Target, a YCII-related domain-containing protein from Actinomycetes: MQFALLYYYDPAVAGPTKEELLDWLAFDGAVRKAGAFVHEAGFHSASRARTVRVRDGKPATEQGGATGAPVLAGYYVIDVDTIEAAEGWAARIPTARYGAVEVRPIVQYDA

Starting minibinder, 79 residues: MKTAKELIKLYAASKSPEDKKEVKEQLREVIREKLKESGDANAVGRFFISQAAEYGVTEAAIEIIDIVLDEIDKWEASQ

This is the structural model for those sequences.
């Protein structure tokens, strides 16, 4: 089963520490070594986002993300057997300690 | 110009301090460009980690972390 691990942080957090980058390295390496890794993407700051809505046939674009803090900073897609296994991986993402990691099962369709 | 992934690969494959020196300077330049583009040191840090993760927790990966942090420190001091 595939799961998205959506990681969030507070943009007021100061720049990364060596400990945090080592924890990211360990997580990324471990998920790949276990054969659970599918895909990842990190995002630029939400201040660089655009949010687009269409109302009554009229498109409108706003600066920033669709929601406020905490901000979606990126995601992993992993392939594991259960949501509990995915939660175990999510707990190892460093932002789980001061932000959040949202675990979302991915809909699988027949090709 | 080589990508971050290409430079990290070359850095990890380098066998001597002399070979690493040229690659390291190119890597610093790419890090500076990412910091200028992003303005978010956390995002840049995570980006370089994701590019280095194939190599695991190795001496080369740790050295890359130190290079990234050094450039973040310089960039923050210049703000």
């Amino acid at each position: 089963m595939q799961f998205a691990l959506l990681y969030y942080y507070d943009p007021a957090v100061a720049g990364p520490t060596k400990e945090e980058l080592l924890d990211w390295l360990a997580f990324d390496g471990a998920v790949r070594k276990a054969g659970a890794f599918v895909h990842e993407a990190g995002f630029h700051s939400a201040s660089r986002a655009r949010t687009v809505r269409v109302r009554d046939g009229k498109p409108a674009t706003e600066q920033g993300g669709a929601t406020g803090a905490p901000v979606l900073a990126g995601y992993y897609v992993i392939d594991v057997d259960t949501i509990e296994a995915a939660e175990g991986w999510a707990a190892r993402i460093p932002t789980a300690r001061y932000g959040a990691v949202e675990v979302r099962p991915i809909v699988q369709y027949d090709a | 110009m080589k990508t971050a992934k290409e430079l990290i690969k070359l850095y990890a494959a380098s066998k001597s301090p002399e070979d690493k020196k040229e690659v390291k300077e190119q890597l610093r330049e790419v890090i500076r460009e990412k910091l200028k583009e992003s303005g978010d040191a956390n995002a840049v840090g995570r980006f370089f980690i994701s590019q280095a993760a194939e190599y695991g927790v190795t001496e080369a990966a740790i050295e890359i972390i130190d290079i990234v942090l050094d450039e973040i420190d310089k960039w923050e001091a210049s703000q």

The site on the target includes a hydrophobic helical face (L21, L22, W24, L25), a loop around G15 and P16, and strand residues Y7, Y9 and Y76, with charges at K18, D28 and E40. The binder meets it mainly through helices 3 and 4. All structures and outcomes here come from computation, and none from measurement.

## Mutant 1: N42F

Binder N42, in helix 3, rests against target G15. On this prediction, N42F would make binding stronger. The ring reaches target Y7, Y9, W24, A73 and T95, probably filling an aromatic pocket that the small amide leaves open. This mutant becomes the running best.

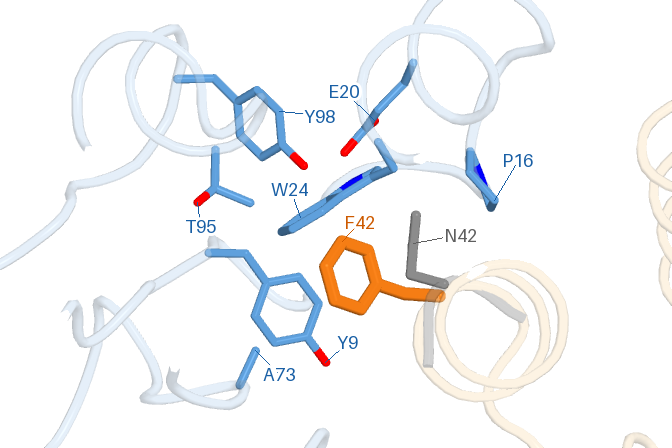
N42F, old side chain gray and new one orange, with target residues including Y9, W24, A73 and T95 in blue. In every panel, a dashed line is a polar contact in that particular model; the text counts only contacts that most of the models share.

## Mutant 2: S38A+F42N

Binder S38, in helix 2, grazes target H44 and R48, while binder F42 occupies the pocket. With S38A+F42N, predicted binding weakens sharply. A38 stays peripheral, and N42 reaches only target Y9 and G15. Emptying the pocket is the likely cause, though S38A is not tested alone.

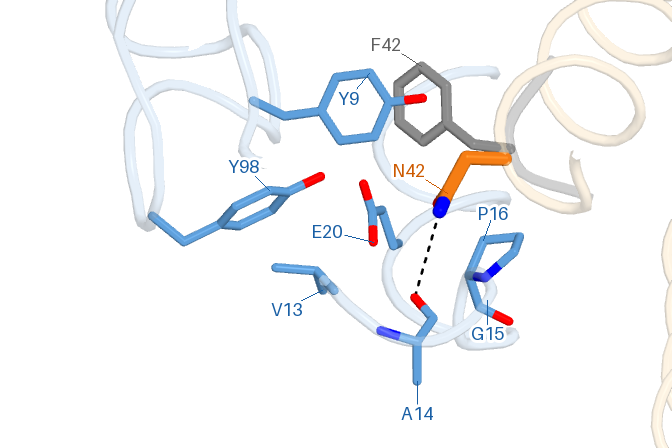
F42N with target Y9, G15 and P16.

## Mutant 3: I49R

Binder I49, in helix 3, lies against target L21, W24 and L25. I49R is worth a look, because it greatly impairs modelled binding. The arginine pairs with target D28 and hydrogen-bonds to Y76 but leaves both leucines, and binder F42 shifts partly out of its pocket. The polar gains apparently cannot repay the lost hydrophobic packing.

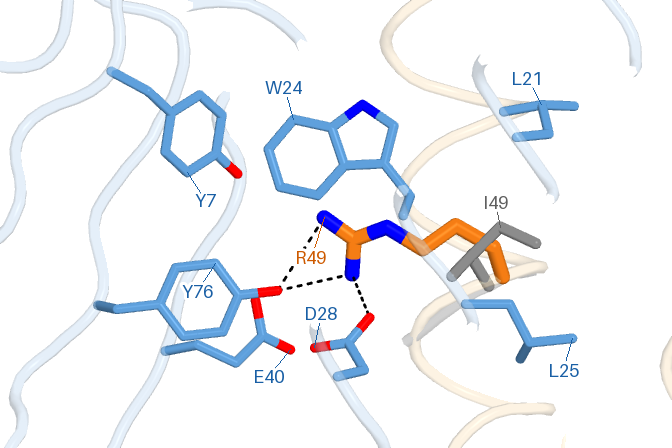
I49R with target L21, W24, L25, D28 and Y76.

## Mutant 4: F42Q+I49L

Binder F42 fills the pocket, and I49 covers the hydrophobic face. On this prediction, F42Q+I49L would make binding much weaker. L49 keeps the same partners, but Q42 turns toward the target loop and hydrogen-bonds to its A14 backbone. Binder R46 loses its salt bridges to target D28 and E40. The contacts point to the missing ring, without ruling out I49L.

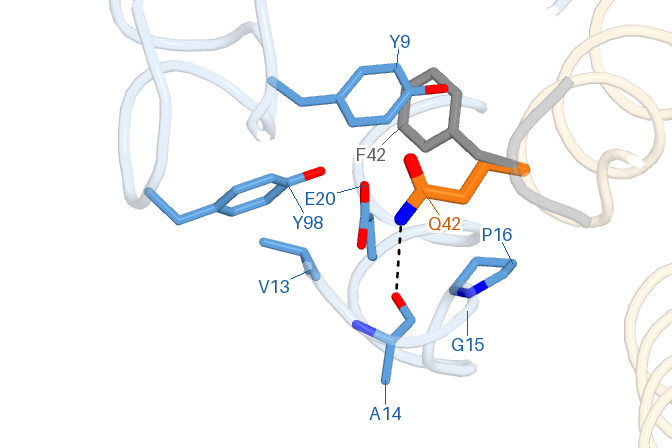
F42Q with target Y9, A14, G15 and P16.

## Mutant 5: E37K+D40I

The backbone of binder E37, in helix 2, hydrogen-bonds to target R48. In the following loop, D40 hydrogen-bonds to target Y9 and touches S45. With E37K+D40I, computed binding weakens. Both hydrogen bonds disappear, although I40 still meets target S45. Either loss could matter, as could placing a lysine near the target's arginine.

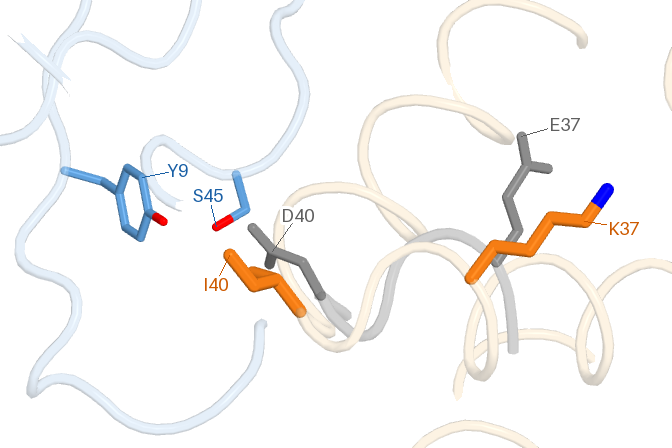
D40I+E37K with target Y9 and S45.

## Mutant 6: A53L+L69D

Binder A53, in helix 3, touches target D28 and R32. Binder L69, in helix 4, lies along target T17, K18 and L21. The pair is of interest because it impairs predicted binding. L53 keeps its neighbours, while D69 hydrogen-bonds to the target K18 backbone but leaves T17 and L21. Lost hydrophobic cover at 69 or crowding at 53 may be responsible.

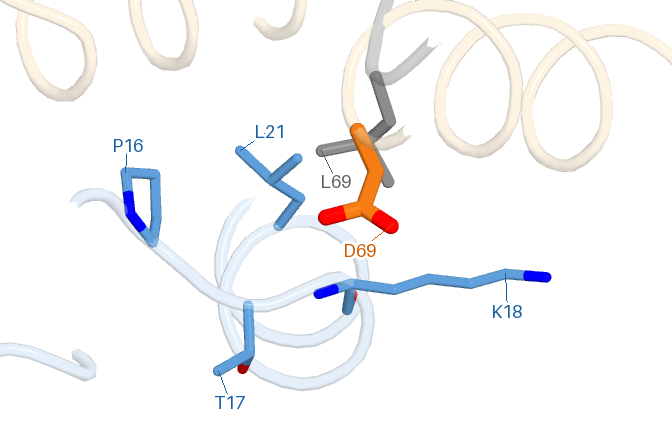
L69D with target T17, K18 and L21.

## Mutant 7: D66P

Binder D66, in helix 4, forms a salt bridge with target K18. On this prediction, D66P would leave binding about the same. Proline makes no lasting contact with the target, which suggests the bridge is dispensable, although proline is generally a risk within a helix. The change is not kept.

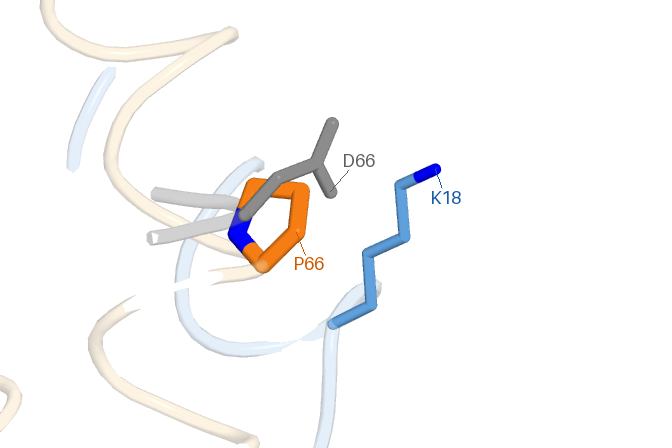
D66P with target K18.

## Mutant 8: E37W+D66E

Binder E37 holds target R48 through a backbone hydrogen bond, and binder D66 pairs with target K18. With E37W+D66E, modelled binding weakens. Both interactions survive, and W37 adds packing against target H44 and R48, so the contacts do not explain the decline.

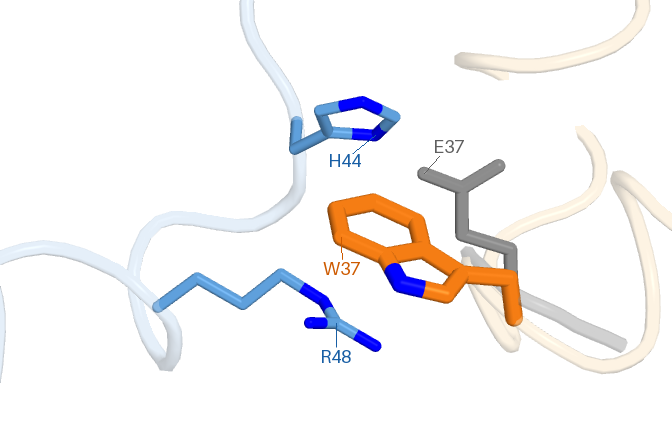
E37W with target H44 and R48.

## Mutant 9: R46I+I49W

Binder R46, in helix 3, forms salt bridges with target D28 and E40, hydrogen-bonds to Y7 and Y76, and leans on W24. Binder I49 covers the adjacent hydrophobic face. R46I+I49W deserves a look, because it severely impairs predicted binding. The binder can no longer be placed reliably, so new contacts are unknown. Removing the polar network and crowding position 49 are both plausible causes.

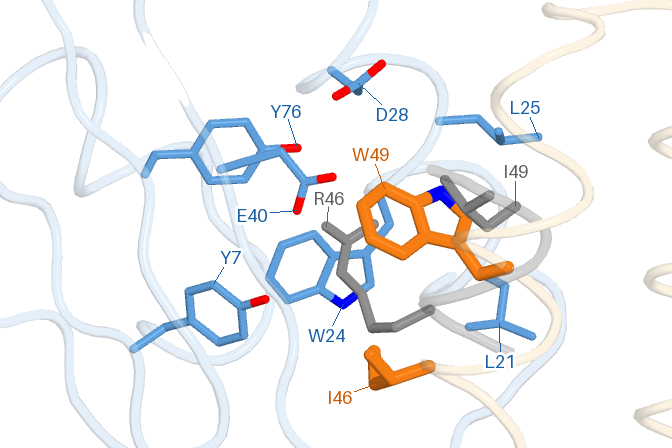
I49W+R46I with target Y7, W24, D28, E40 and Y76.

## Mutant 10: L69Y

Binder L69 contacts target T17, K18 and L21. On this prediction, L69Y would make little difference to binding. Tyrosine meets the same residues, so its ring seems to supply comparable nonpolar surface. The running best keeps leucine.

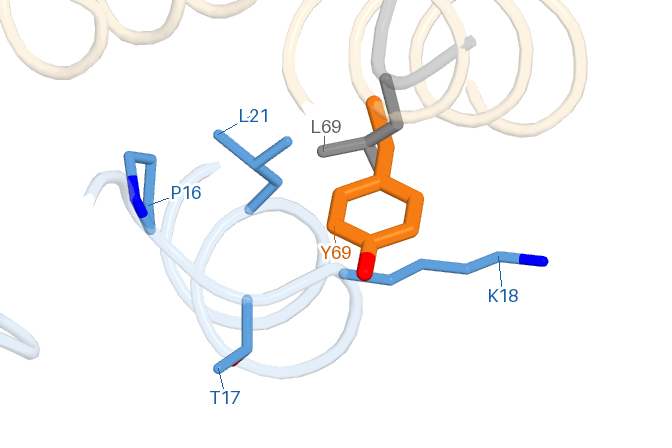
L69Y with target T17, K18 and L21.

## Mutant 11: G56Y

Binder G56, in the loop between helices 3 and 4, only brushes target L25. With G56Y, computed binding weakens greatly. Tyrosine touches target G29 and no contact is lost, leaving the cause unclear. The loop may need glycine's flexibility or lack room for a ring.

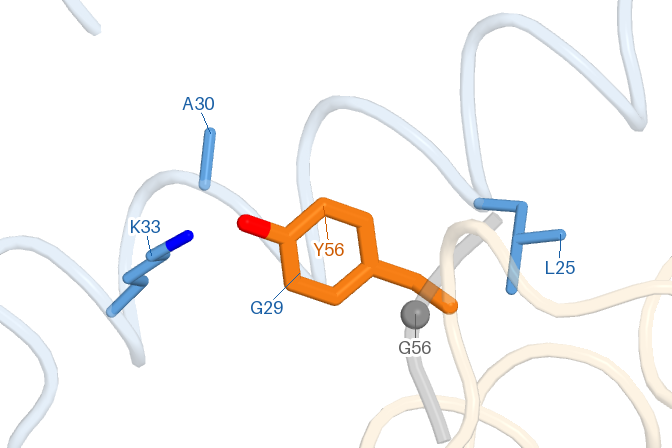
G56Y with target L25, G29, A30 and K33.

## Mutant 12: S50I

In the running best, binder S50 on helix 3 has only faint contact with target D28 and E40. S50I is worth noting because it hardly moves predicted binding. Isoleucine settles against target D28, which loses its salt bridge to binder R46, so gain and loss may cancel. Serine stays.

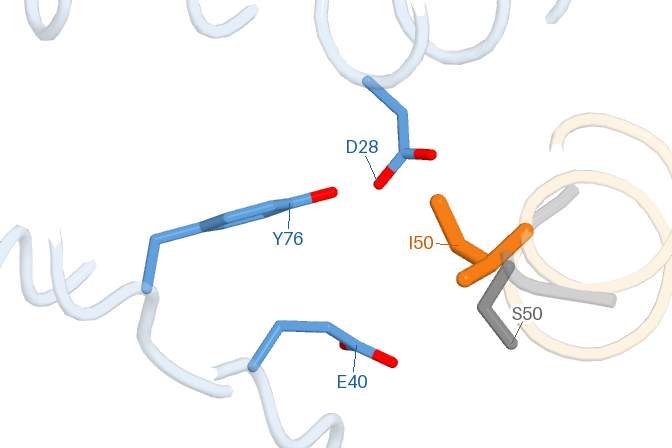
S50I with target D28, E40 and Y76.

## Mutant 13: F42W

Binder F42 sits among target Y7, Y9, W24, A73 and T95. On this prediction, F42W would leave binding essentially unchanged. Tryptophan keeps those partners, touches target P16, and hydrogen-bonds to target E20 and Y98. Phenylalanine probably captures most of what the pocket offers already, and it is retained.

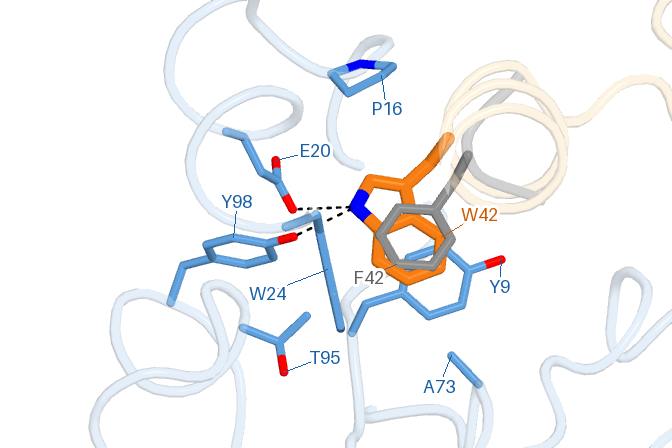
F42W with target Y9, P16, E20, W24 and Y98.

## Mutant 14: G56F

Binder G56 lies just within reach of target L25. With G56F, modelled binding weakens. The ring gains contact with target L25, A26 and G29 to no benefit. As with tyrosine, bulk or the loss of glycine's backbone freedom may strain the loop.

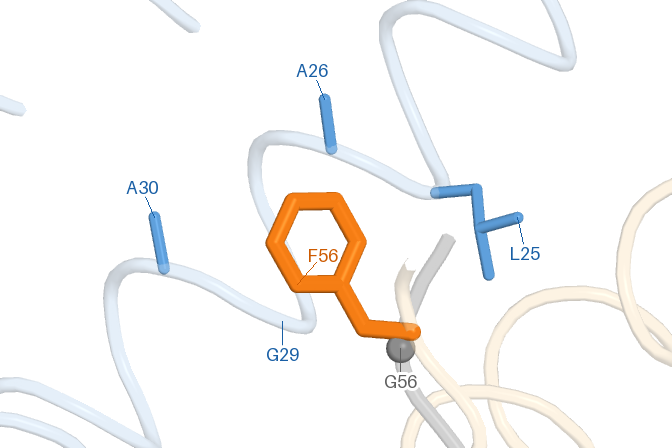
G56F with target L25, A26 and G29.

## Mutant 15: I49V+E76K

Binder I49 touches target L21, W24 and L25, and binder E76, in helix 4, skims target G15. I49V+E76K is worth a look, because it improves predicted binding. V49 keeps the same partners, and K76 hydrogen-bonds to the target G15 backbone. Binder I62 and I72 now reach target L22 and P16 respectively, and binder S50 hydrogen-bonds to target E40. The smaller valine may let the helices settle closer, or lysine may anchor helix 4. Both changes join N42F in the running best.

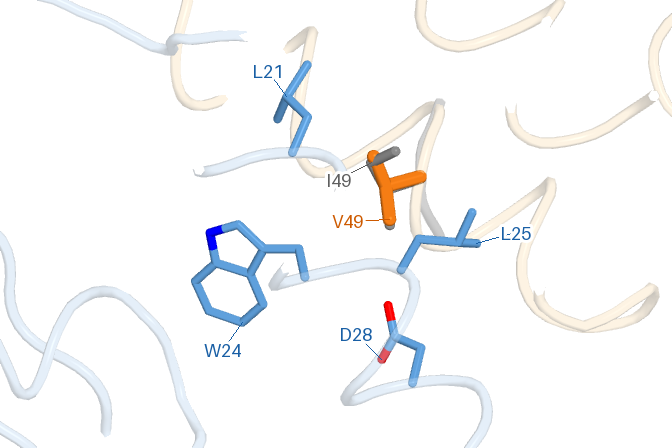
I49V with target L21, W24, L25 and D28.

## Mutant 16: D40N

Binder D40 hydrogen-bonds to target Y9 and rests against S45. On this prediction, D40N would make binding stronger. Asparagine hydrogen-bonds to both target residues. Its amide can donate as well as accept, and probably costs less to shield from water than a charge does. D40N joins the running best.

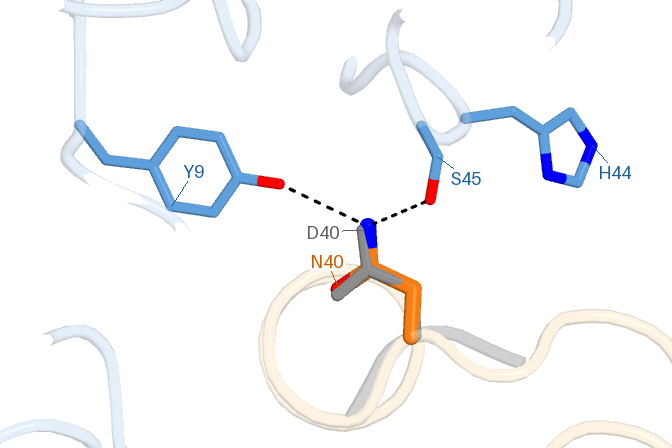
D40N with target Y9, H44 and S45.

## Mutant 17: D66S+I72L

On binder helix 4, D66 pairs with target K18 and I72 touches target P16. With D66S+I72L, computed binding weakens. L72 keeps its partner, but the salt bridge goes, and binder I62 and I65 lose target L22 and L25 respectively. Since D66P gives up the same bridge without penalty, looser packing along the helix seems the likelier reason.

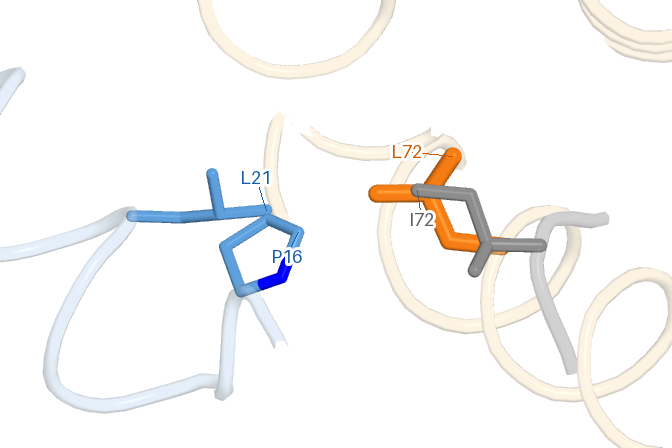
I72L with target P16 and L21.

## Mutant 18: A43F+G45M

On binder helix 3, A43 grazes target F43 and G45 grazes target L21. The pair merits attention because it impairs modelled binding. The new phenylalanine meets target H44, and the methionine meets target P16, L21 and W24. Meanwhile binder N40 loses its hydrogen bond to target S45, and binder L69 leaves target L21. The added bulk appears to displace useful contacts.

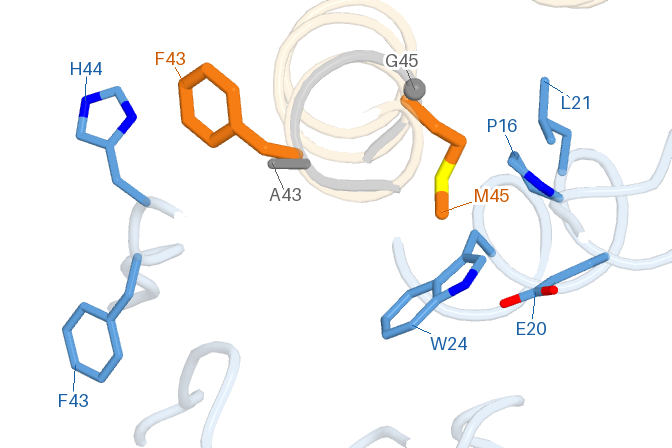
G45M+A43F with target P16, L21, W24, F43 and H44.

## Mutant 19: L10E

Binder L10, in helix 1, has no persistent contact with the target. On this prediction, L10E would leave binding much as it is. Glutamate makes no lasting contact either, presumably because the position lies away from the interface. The change is not kept.

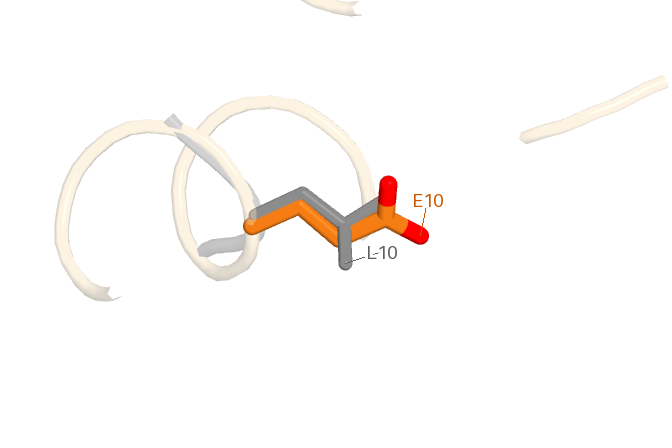
L10E, with no target residue near enough to be drawn.

## Final design

The overall best is mutant 16, carrying D40N+N42F+I49V+E76K. It is predicted to bind far better than the start, and its interface is modelled with confidence.

Final sequence: MKTAKELIKLYAASKSPEDKKEVKEQLREVIREKLKESGNAFAVGRFFVSQAAEYGVTEAAIEIIDIVLDEIDKWKASQ

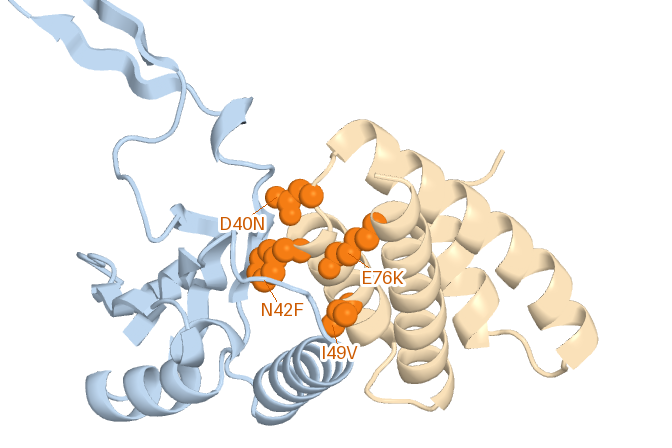
The final complex, target pale blue and binder pale orange, with side chains that differ from the start as orange spheres.

The predictions favor an aromatic ring at binder position 42, F or W, in the pocket lined by target Y7, Y9, W24, A73 and T95. They also favor a neutral amide at 40 for target Y9 and S45, and a compact hydrophobe at 49 for target L21, W24 and L25. Binder R46 appears central, pairing with target D28 and E40, though it is never changed alone.

Along binder helix 4, the favored design covers the target's leucines and P16 with nonpolar side chains at 61, 62, 65, 69 and 72, and tyrosine is tolerated at 69. K76 reaches the target loop backbone, but its benefit is seen only together with V49. Binder positions 10, 50 and 66 each tolerate the single change tried there.

The predictions argue against amides at binder position 42, arginine at 49 and aromatic rings in place of G56. On the weaker evidence of paired changes, they also discourage aspartate at 69, a hydrophobe at 40, and added bulk at 43 and 45.